Scientist: The target is the penicillinase repressor: MANKQVEISMAEWDVMNIIWGKKSVSANEIVVEIQKYKEVSDKTIRTLITRLYKKEIIKRYKSENIYFYSSNIKEDDIKMKTAKTFLNKLYGGDMKSLVLNFAKNEELNNKEIEELRDILNDISKK

The starting binder is: QPLDASLIRIADFFAKILGPSNPDAREVAERYLEARRRGELTSEEARRAVLAFFDYLRRLARQ

Predicted structure:
């Protein structure tokens, strides 16, 4: 069993992306980064960090009386799995209808349609 | 007002989840989310975000 069933809420994704981007990061740093683009309290963010830690999605170590957090899961693996789950819910696994929707609305030229089709084919070979 | 709702849902998902930590996609994600906040999102911005994040997924799948 390569991966446990991992469920990350939309609010928890904000925390995870900061942790993956910074490799090792304190709770104060996470709060500062999130508050740059969201109006959310320090307490709420710290609750999200604690939930991720208790789910064993992140780990921590103490240095100079401060906890630093890092990820227990590989970013690429969980993001791919989450993206595939999302797309399956949206289109029922029918990626062809996604391409047709773009083509129908004239949002993509022929080159862009070919690129999207190639990307979807590469994803399905996994 | 006639932006495709599916296009917006995909762009939101990728801008909020996939793009922020990926250097190649971060600027696209940031521009998209800024346009979303202004209420002035164009179909071109949404399309670019979707294409960028599908390319990101392709890179992941090739590893």
């Amino acid at each position: 069993m390569a991966n446990k069933q991992v469920e990350i809420s939309m609010a928890e994704w904000d925390v995870m992306n900061i942790i993956w981007g910074k490799k090792s990061v304190s709770a104060n740093e996470i709060v500062v980064e999130i508050q740059k683009y969201k109006e959310v309290s320090d307490k709420t963010i710290r609750t999200l960090i604690t939930r991720l830690y208790k789910k064993e999605i992140i780990k921590r170590y103490k240095s100079e009386n401060i906890y630093f957090y890092s990820s227990n899961i590989k970013e690429d693996d969980i993001k791919m799995k989450t993206a595939k789950t999302f797309l399956n819910k949206l289109y029922g696994g029918d990626m062809k209808s996604l391409v047709l929707n773009f083509a129908k609305n004239e949002e993509l030229n022929n080159k862009e349609i070919e690129e999207l089709r190639d990307i979807l084919n590469d994803i399905s070979k996994k | 007002q006639p932006l495709d709702a599916s296009l917006i849902r995909i762009a939101d998902f990728f801008a909020k989840i996939l793009g922020p930590s990926n250097p190649d996609a971060r600027e696209v994600a940031e521009r998209y989310l800024e346009a979303r906040r202004r209420g002035e999102l164009t179909s071109e911005e949404a399309r670019r975000a979707v294409l960028a994040f599908f390319d990101y997924l392709r890179r992941l799948a090739r590893q």

All structures and binding effects here are predicted, not measured, and may be mistaken.

The first step mutates binder phenylalanine 13 to aspartate and phenylalanine 14 to isoleucine. What happens?

Colleague: The design is predicted to bind far worse. In helix 1, Phe13 rests against target Thr82, Ala83 and Phe86, while binder Phe14 has no lasting target contact. The variant cannot be placed reliably. A charge probably suits that largely nonpolar patch poorly, though either mutation could contribute.

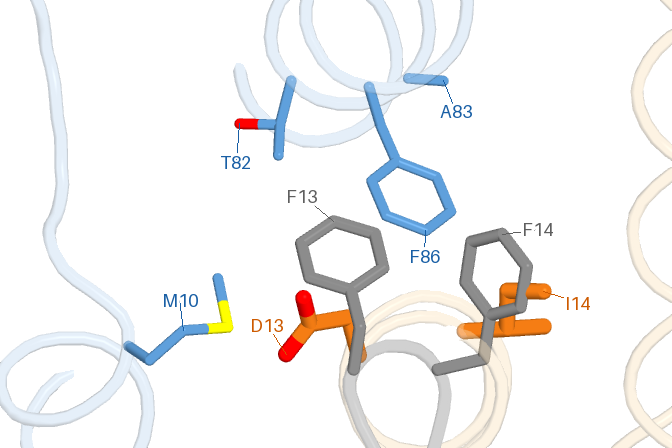
Phenylalanine 13 to aspartate and phenylalanine 14 to isoleucine, with old side chains gray, new ones orange, and target Met10, Thr82, Ala83 and Phe86 blue. Here and below, any dashes link polar atoms that lie close in one sampled model; the text follows the consensus of the predictions, so the two can differ.

Scientist: What about serine 21 to tyrosine?

Colleague: The predicted effect is strongly negative. This loop serine hydrogen bonds to target Glu75 and Lys79, and with tyrosine no dependable binding arrangement emerges. The ring may be too bulky for a site that accommodates serine's short reach.

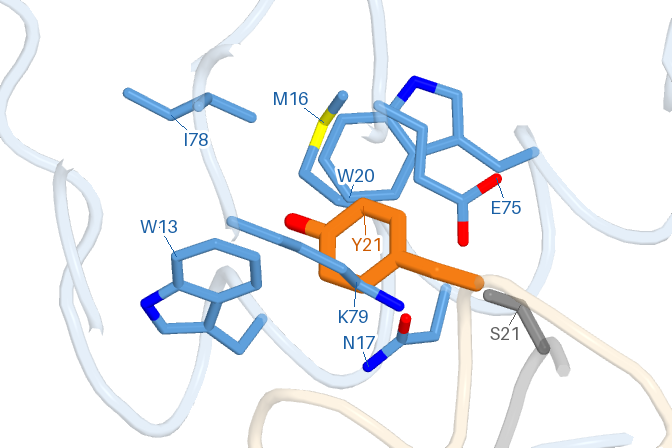
Serine 21 to tyrosine, overlaid on the earlier pose, near target Asn17, Glu75 and Lys79.

Scientist: And alanine 29 to phenylalanine with serine 43 to aspartate?

Colleague: By the model, that pair is much less likely to bind. Neither binder Ala29 in helix 2 nor Ser43 in helix 3 consistently touches the target, yet the variant's placement becomes uncertain. The contacts don't explain this; the binder's own fold may be disturbed.

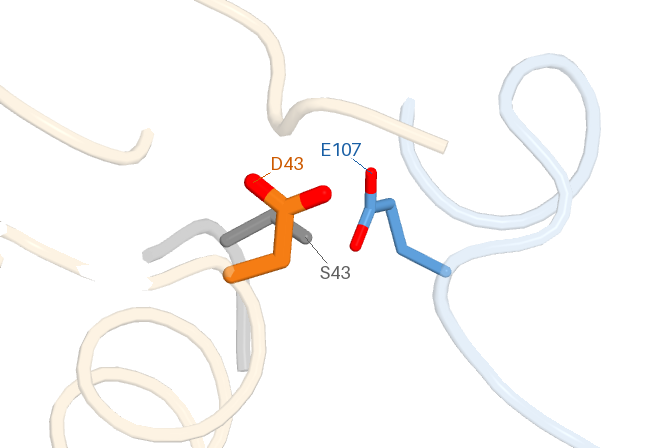
Serine 43 to aspartate, overlaid on the earlier pose, with target Glu107.

Scientist: How do lysine 16 to glutamine and aspartate 55 to arginine fare?

Colleague: Together they are predicted to bind better, and this design becomes the incumbent. In helix 3, Asp55 sits near target Glu115, negative beside negative, whereas arginine forms a salt bridge with it. Position 16 in helix 1 touches target Met10 either way. Binder Arg47 and Leu51 also gain contact with target Phe102, although Leu51 leaves target Glu112. Turning repulsion into attraction is a plausible cause, but neither mutation is tested alone.

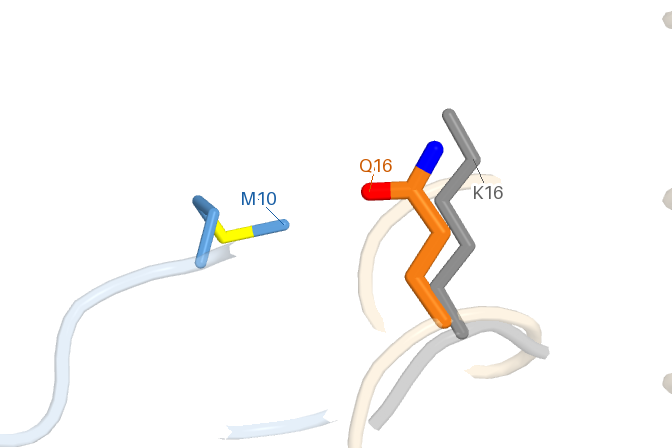
Lysine 16 to glutamine beside target Met10.

Scientist: Starting from that incumbent, what does leucine 33 to arginine do?

Colleague: It is expected to give a weaker binder. Neither side chain at this helix 2 position holds onto the target. Elsewhere, binder Ile17 loses target Met10, and binder Leu18 loses its packing and backbone hydrogen bond with target Lys79, while binder Phe54 gains target Phe102. That suggests an indirect effect, perhaps through shifted helices.

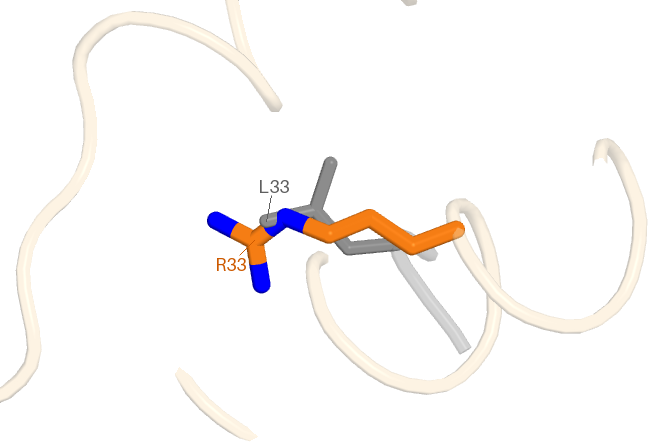
Leucine 33 to arginine, with no target residue near enough to draw.

Scientist: Next comes phenylalanine 13 to proline with leucine 60 to isoleucine.

Colleague: Predicted binding is far worse. Pro13 keeps target Phe86 but gives up Thr82 and Ala83, and binder Ile10 loses target Phe86 and Leu90. In helix 3, Ile60 retains target Asp76 and Met80 but not Lys79. Proline lacks both the aromatic surface and the backbone hydrogen a helix needs, so it may distort helix 1, though isoleucine could share the blame.

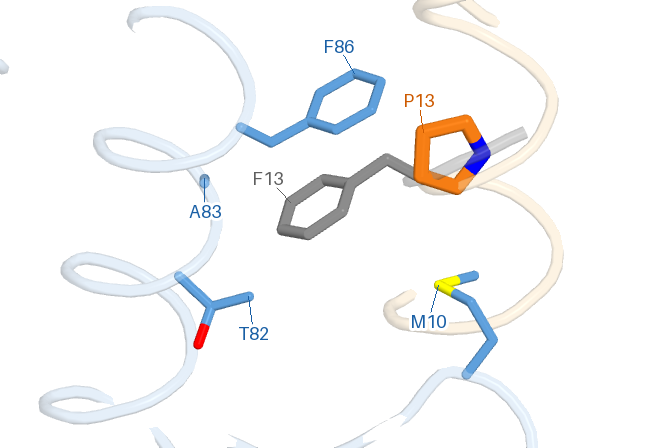
Phenylalanine 13 to proline, with target Met10, Thr82, Ala83 and Phe86.

Scientist: What of serine 6 to glutamate?

Colleague: Its predicted effect is negative. Ser6 in helix 1 lies against target Leu90 and hydrogen bonds to Tyr91. Glutamate touches that tyrosine but loses the bond and the leucine contact. A small hydroxyl seems to suit this spot better than a long, charged side chain.

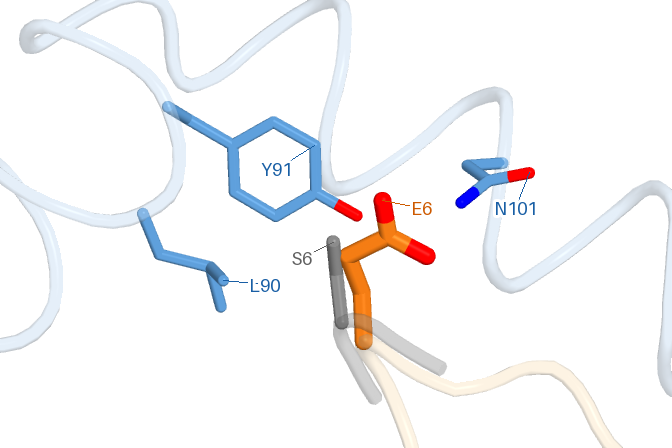
Serine 6 to glutamate, with target Leu90, Tyr91 and Asn101.

Scientist: And leucine 18 to alanine?

Colleague: This is expected to be a stronger binder, and it becomes the incumbent. The loop leucine packs against target Lys79 and bonds to it through its backbone, whereas alanine only grazes target Asn17. Around it, however, binder Gln16 gains a hydrogen bond to the backbone of target Met10 and packing against target Trp13, and binder Tyr56 gains a hydrogen bond to target Lys79. Binder Ile17 loses target Met10, and hydrogen bonds from binder Ile17 and Ser21 to target Asn17 disappear. The smaller side chain may let its neighbours settle more favorably overall.

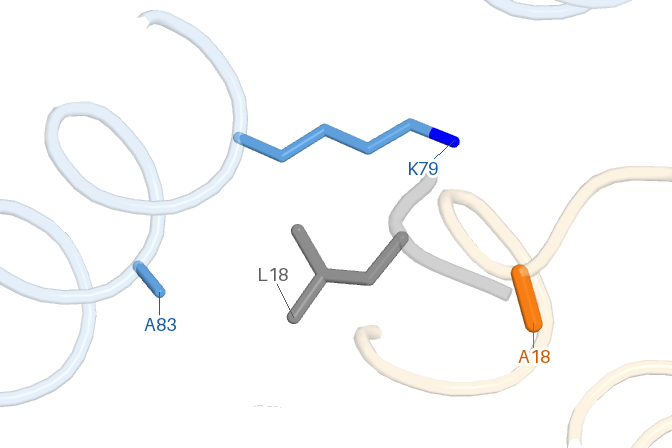
Leucine 18 to alanine, with target Lys79 and Ala83.

Scientist: With that carried forward, how about aspartate 4 to asparagine and leucine 51 to methionine?

Colleague: Predicted binding is about the same, so the incumbent stays. In the opening loop, Asp4 skims target Asn101, while asparagine hydrogen bonds to target Glu107. In helix 3, Leu51 touches target Glu112 in this incumbent, and methionine adds Leu108 and Glu115. Extra contacts evidently need not bring an advantage.

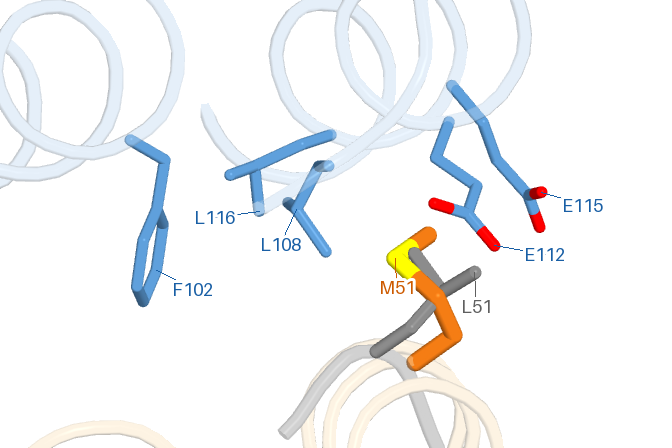
Leucine 51 to methionine, with target Leu108, Glu112 and Glu115.

Scientist: What follows from phenylalanine 54 to methionine with alanine 61 to valine?

Colleague: The model makes this less likely to bind. Both sit in helix 3. Phe54 reaches target Leu87, Leu98, Leu116, Ile119 and Leu120, and methionine misses Leu87 and Ile119. Binder Val61 meets target Met80 more fully than alanine does. The broad ring probably fills its hydrophobic pocket better than a flexible chain, though this step doesn't separate the mutations.

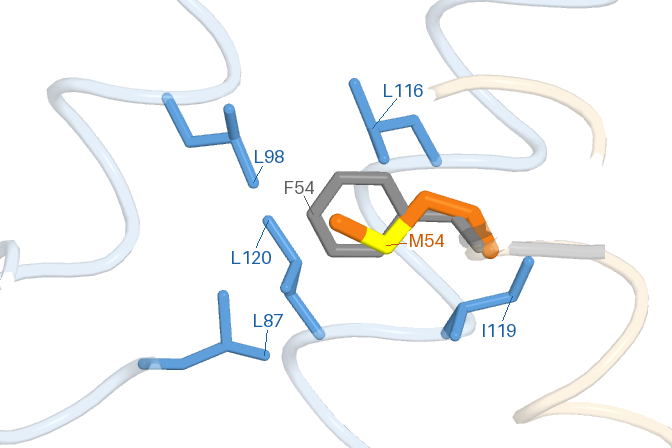
Phenylalanine 54 to methionine among target Leu87, Leu98, Leu116, Ile119 and Leu120.

Scientist: Take isoleucine 17 to valine with leucine 60 to valine.

Colleague: The predicted effect is large and negative. At the end of helix 1, Val17 preserves the packing against target Trp13 and the backbone bond to Lys79, even adding one to Asn17. Binder Val60 trades target Lys79 for Met80, and binder Tyr56 loses its hydrogen bond to that lysine. A looser hold there may matter, but the contacts hardly explain so large a drop.

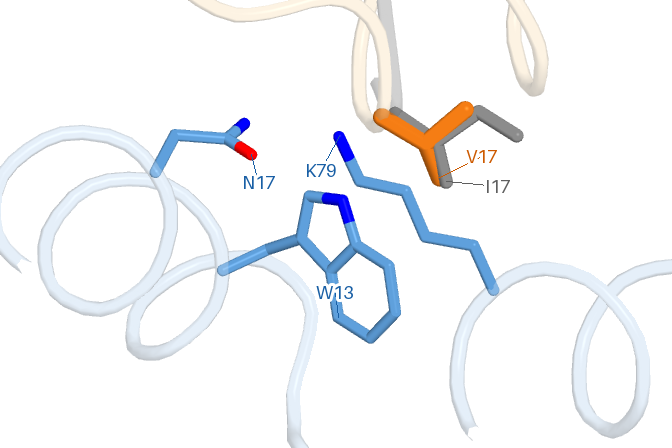
Isoleucine 17 to valine, with target Trp13, Asn17 and Lys79.

Scientist: How about isoleucine 10 to methionine and glutamine 16 to histidine?

Colleague: That helix 1 pair is predicted to bind worse. Binder Met10 keeps isoleucine's contacts with target Phe86, Leu87 and Leu90 and adds Leu98. Histidine still touches the target's Met10 but loses glutamine's bond to its backbone and the contact with target Trp13. The flexible amide may reach where a ring cannot, although methionine could carry its own cost.

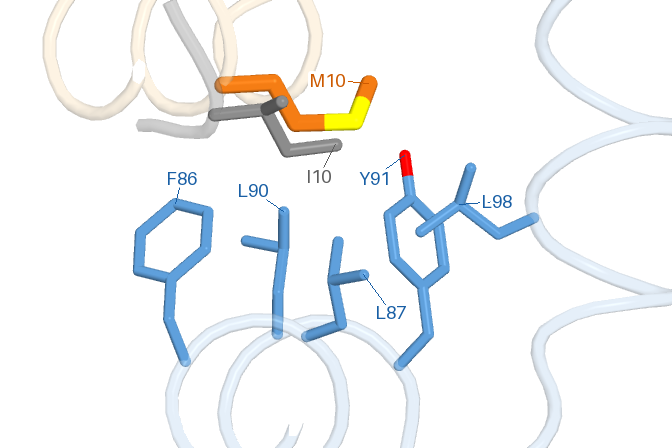
Isoleucine 10 to methionine, with target Phe86, Leu87, Leu90 and Leu98.

Scientist: And isoleucine 17 to valine, now with proline 20 to isoleucine?

Colleague: A much weaker binder is expected. Val17 retains target Trp13 and Lys79, but where the loop's Pro20 rests on target Asn17, isoleucine only brushes it. Binder Gln16 and Tyr56 lose their hydrogen bonds to the target, and Gln16 leaves target Trp13. Proline's rigidity may organize this region. Val17 appears in both sharply negative pairs, but never alone, so its share is unknown.

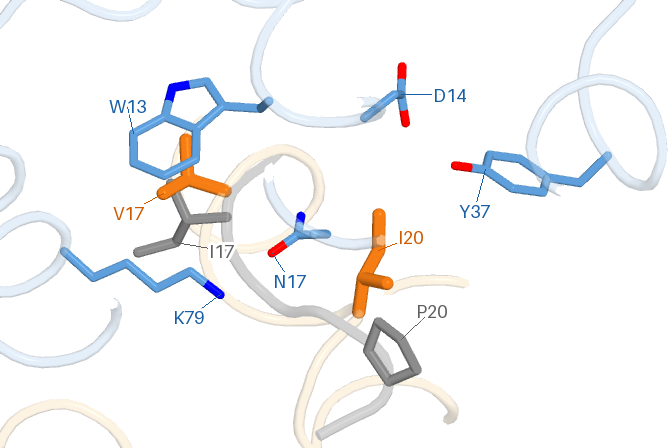
Isoleucine 17 to valine and proline 20 to isoleucine, with target Trp13, Asn17 and Lys79.

Scientist: What happens with isoleucine 10 to glutamine and arginine 47 to aspartate?

Colleague: Binding becomes far less likely, by the model. Ile10 normally nestles against target Phe86, Leu87 and Leu90, while Arg47 in binder helix 3 only skims target Phe102 and Glu106. The variant has no trustworthy placement. Burying a polar amide among oily side chains is probably costly, and aspartate may also be unwelcome near the target's glutamates.

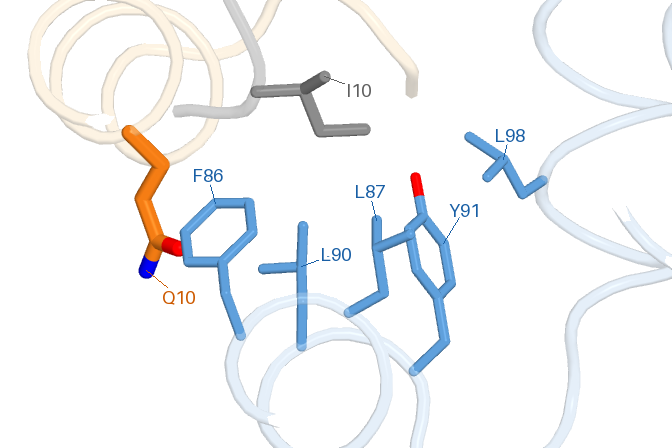
Isoleucine 10 to glutamine, overlaid on the earlier pose, with target Phe86, Leu87 and Leu90.

Scientist: What does leucine 60 to valine do by itself?

Colleague: It is predicted to bind worse. Valine again keeps target Asp76 and exchanges Lys79 for Met80, and binder Tyr56 again loses its bond to the lysine. Isoleucine also loses the lysine contact, which suggests that branching next to the backbone fits this helical position less well than leucine's shape.

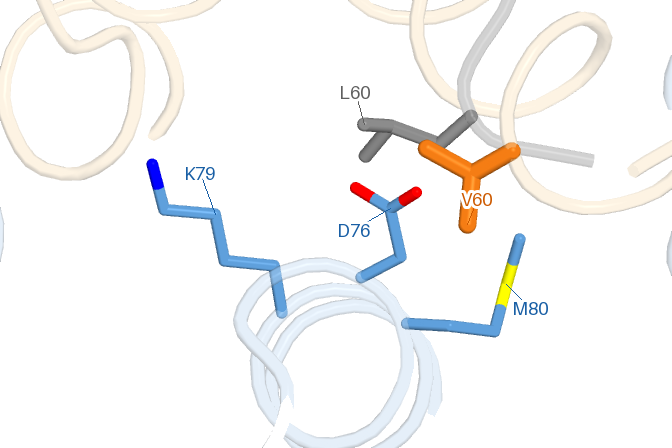
Leucine 60 to valine, with target Asp76, Lys79 and Met80.

Scientist: And glutamine 63 to glutamate?

Colleague: The predicted effect is neutral, and the incumbent stands. The binder's terminal glutamine touches target Asp76, whereas glutamate finds no regular partner. That contact seems to contribute little.

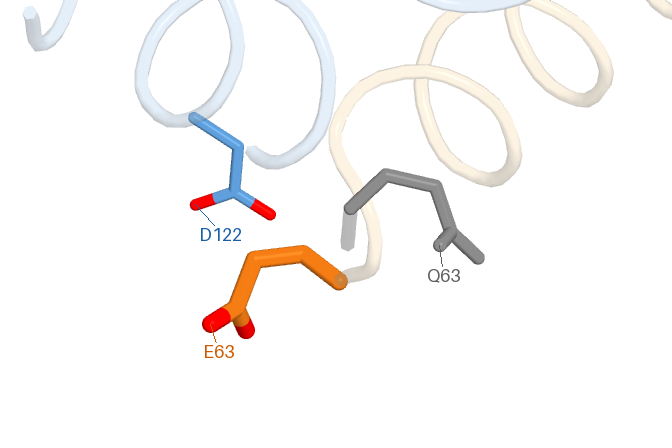
Glutamine 63 to glutamate, with the old binder overlaid on the new pose and target Asp122 drawn.

Scientist: Suppose leucine 33 to arginine is combined with leucine 60 to valine.

Colleague: The combination is expected to be a far weaker binder. Position 33 still has no stable target contact, and Val60 again swaps target Lys79 for Met80. Binder Tyr56 moves its hydrogen bond from target Lys79 to Asp76. Each mutation is unfavorable alone, arginine on an earlier incumbent, so their costs appear to accumulate.

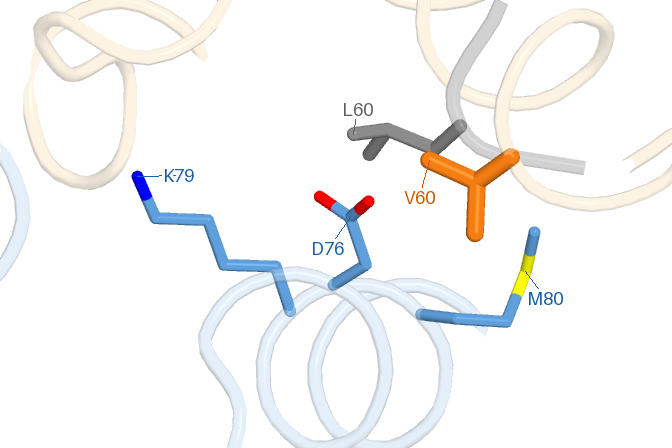
Leucine 60 to valine beside target Asp76, Lys79 and Met80.

Scientist: What about phenylalanine 54 to isoleucine with arginine 55 to alanine?

Colleague: The predicted effect is negative. Ile54 keeps target Leu116 and Ile119 but loses Leu87, Leu98 and Leu120. Binder Ala55 forfeits the salt bridge to target Glu115 and scarcely reaches Ile119. Both a less filled pocket and the missing charge pair could contribute.

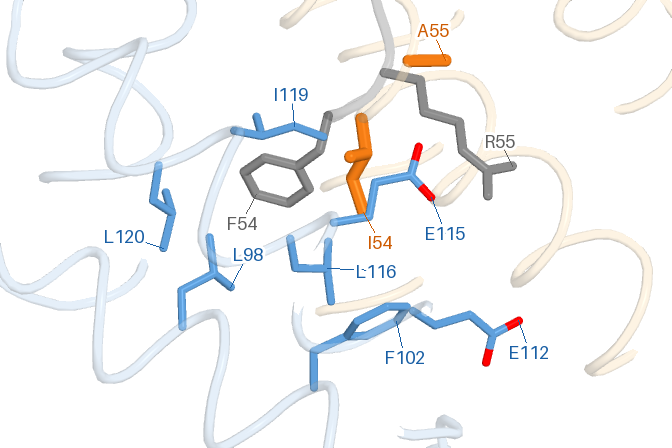
Phenylalanine 54 to isoleucine and arginine 55 to alanine, with target Leu98, Glu115, Leu116, Ile119 and Leu120.

Scientist: Which design comes out best overall?

Colleague: The one carrying lysine 16 to glutamine, leucine 18 to alanine and aspartate 55 to arginine. It is predicted to bind far better than the start, with a confidently modelled interface.

Its sequence is: QPLDASLIRIADFFAQIAGPSNPDAREVAERYLEARRRGELTSEEARRAVLAFFRYLRRLARQ

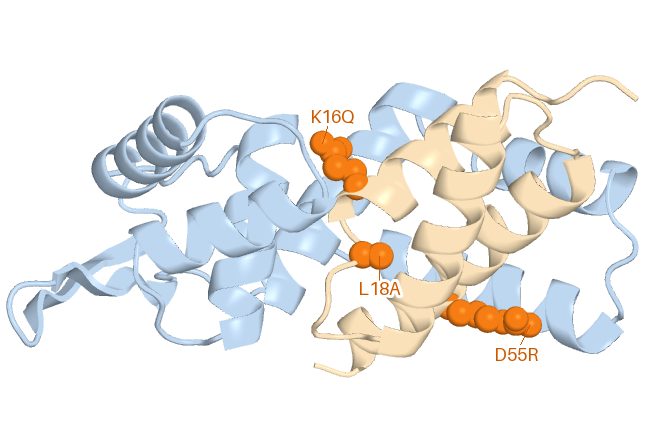
The whole final complex, with the target pale blue, the binder pale orange and side chains that differ from the start as orange spheres.

Scientist: So what does this target want from a binder?

Colleague: The predictions favor a hydrophobic centre: binder Ile10 against target Phe86, Leu87 and Leu90, an aromatic ring at binder position 13 over target Thr82, Ala83 and Phe86, and another at 54 in the leucine-rich pocket. Binder Leu7, Val50, Phe53 and Leu57 extend that surface, though no step tests them.

Around it, they favor binder Arg55 opposite target Glu115, binder Gln16 reaching the backbone of target Met10, and binder Tyr56 and Leu60 flanking target Lys79. Binder Ile17 rests on target Trp13, and the following binder loop does best with small Ala18, rigid Pro20 and small, polar Ser21.

They disfavor glutamate at binder position 6, tyrosine at 21, valine at 60 and arginine at 33, even though that lies away from the interface. Less certainly, because the evidence comes from paired mutations, they also argue against polar residues or proline in the hydrophobic centre, smaller side chains at 54, and a negative charge facing target Glu115.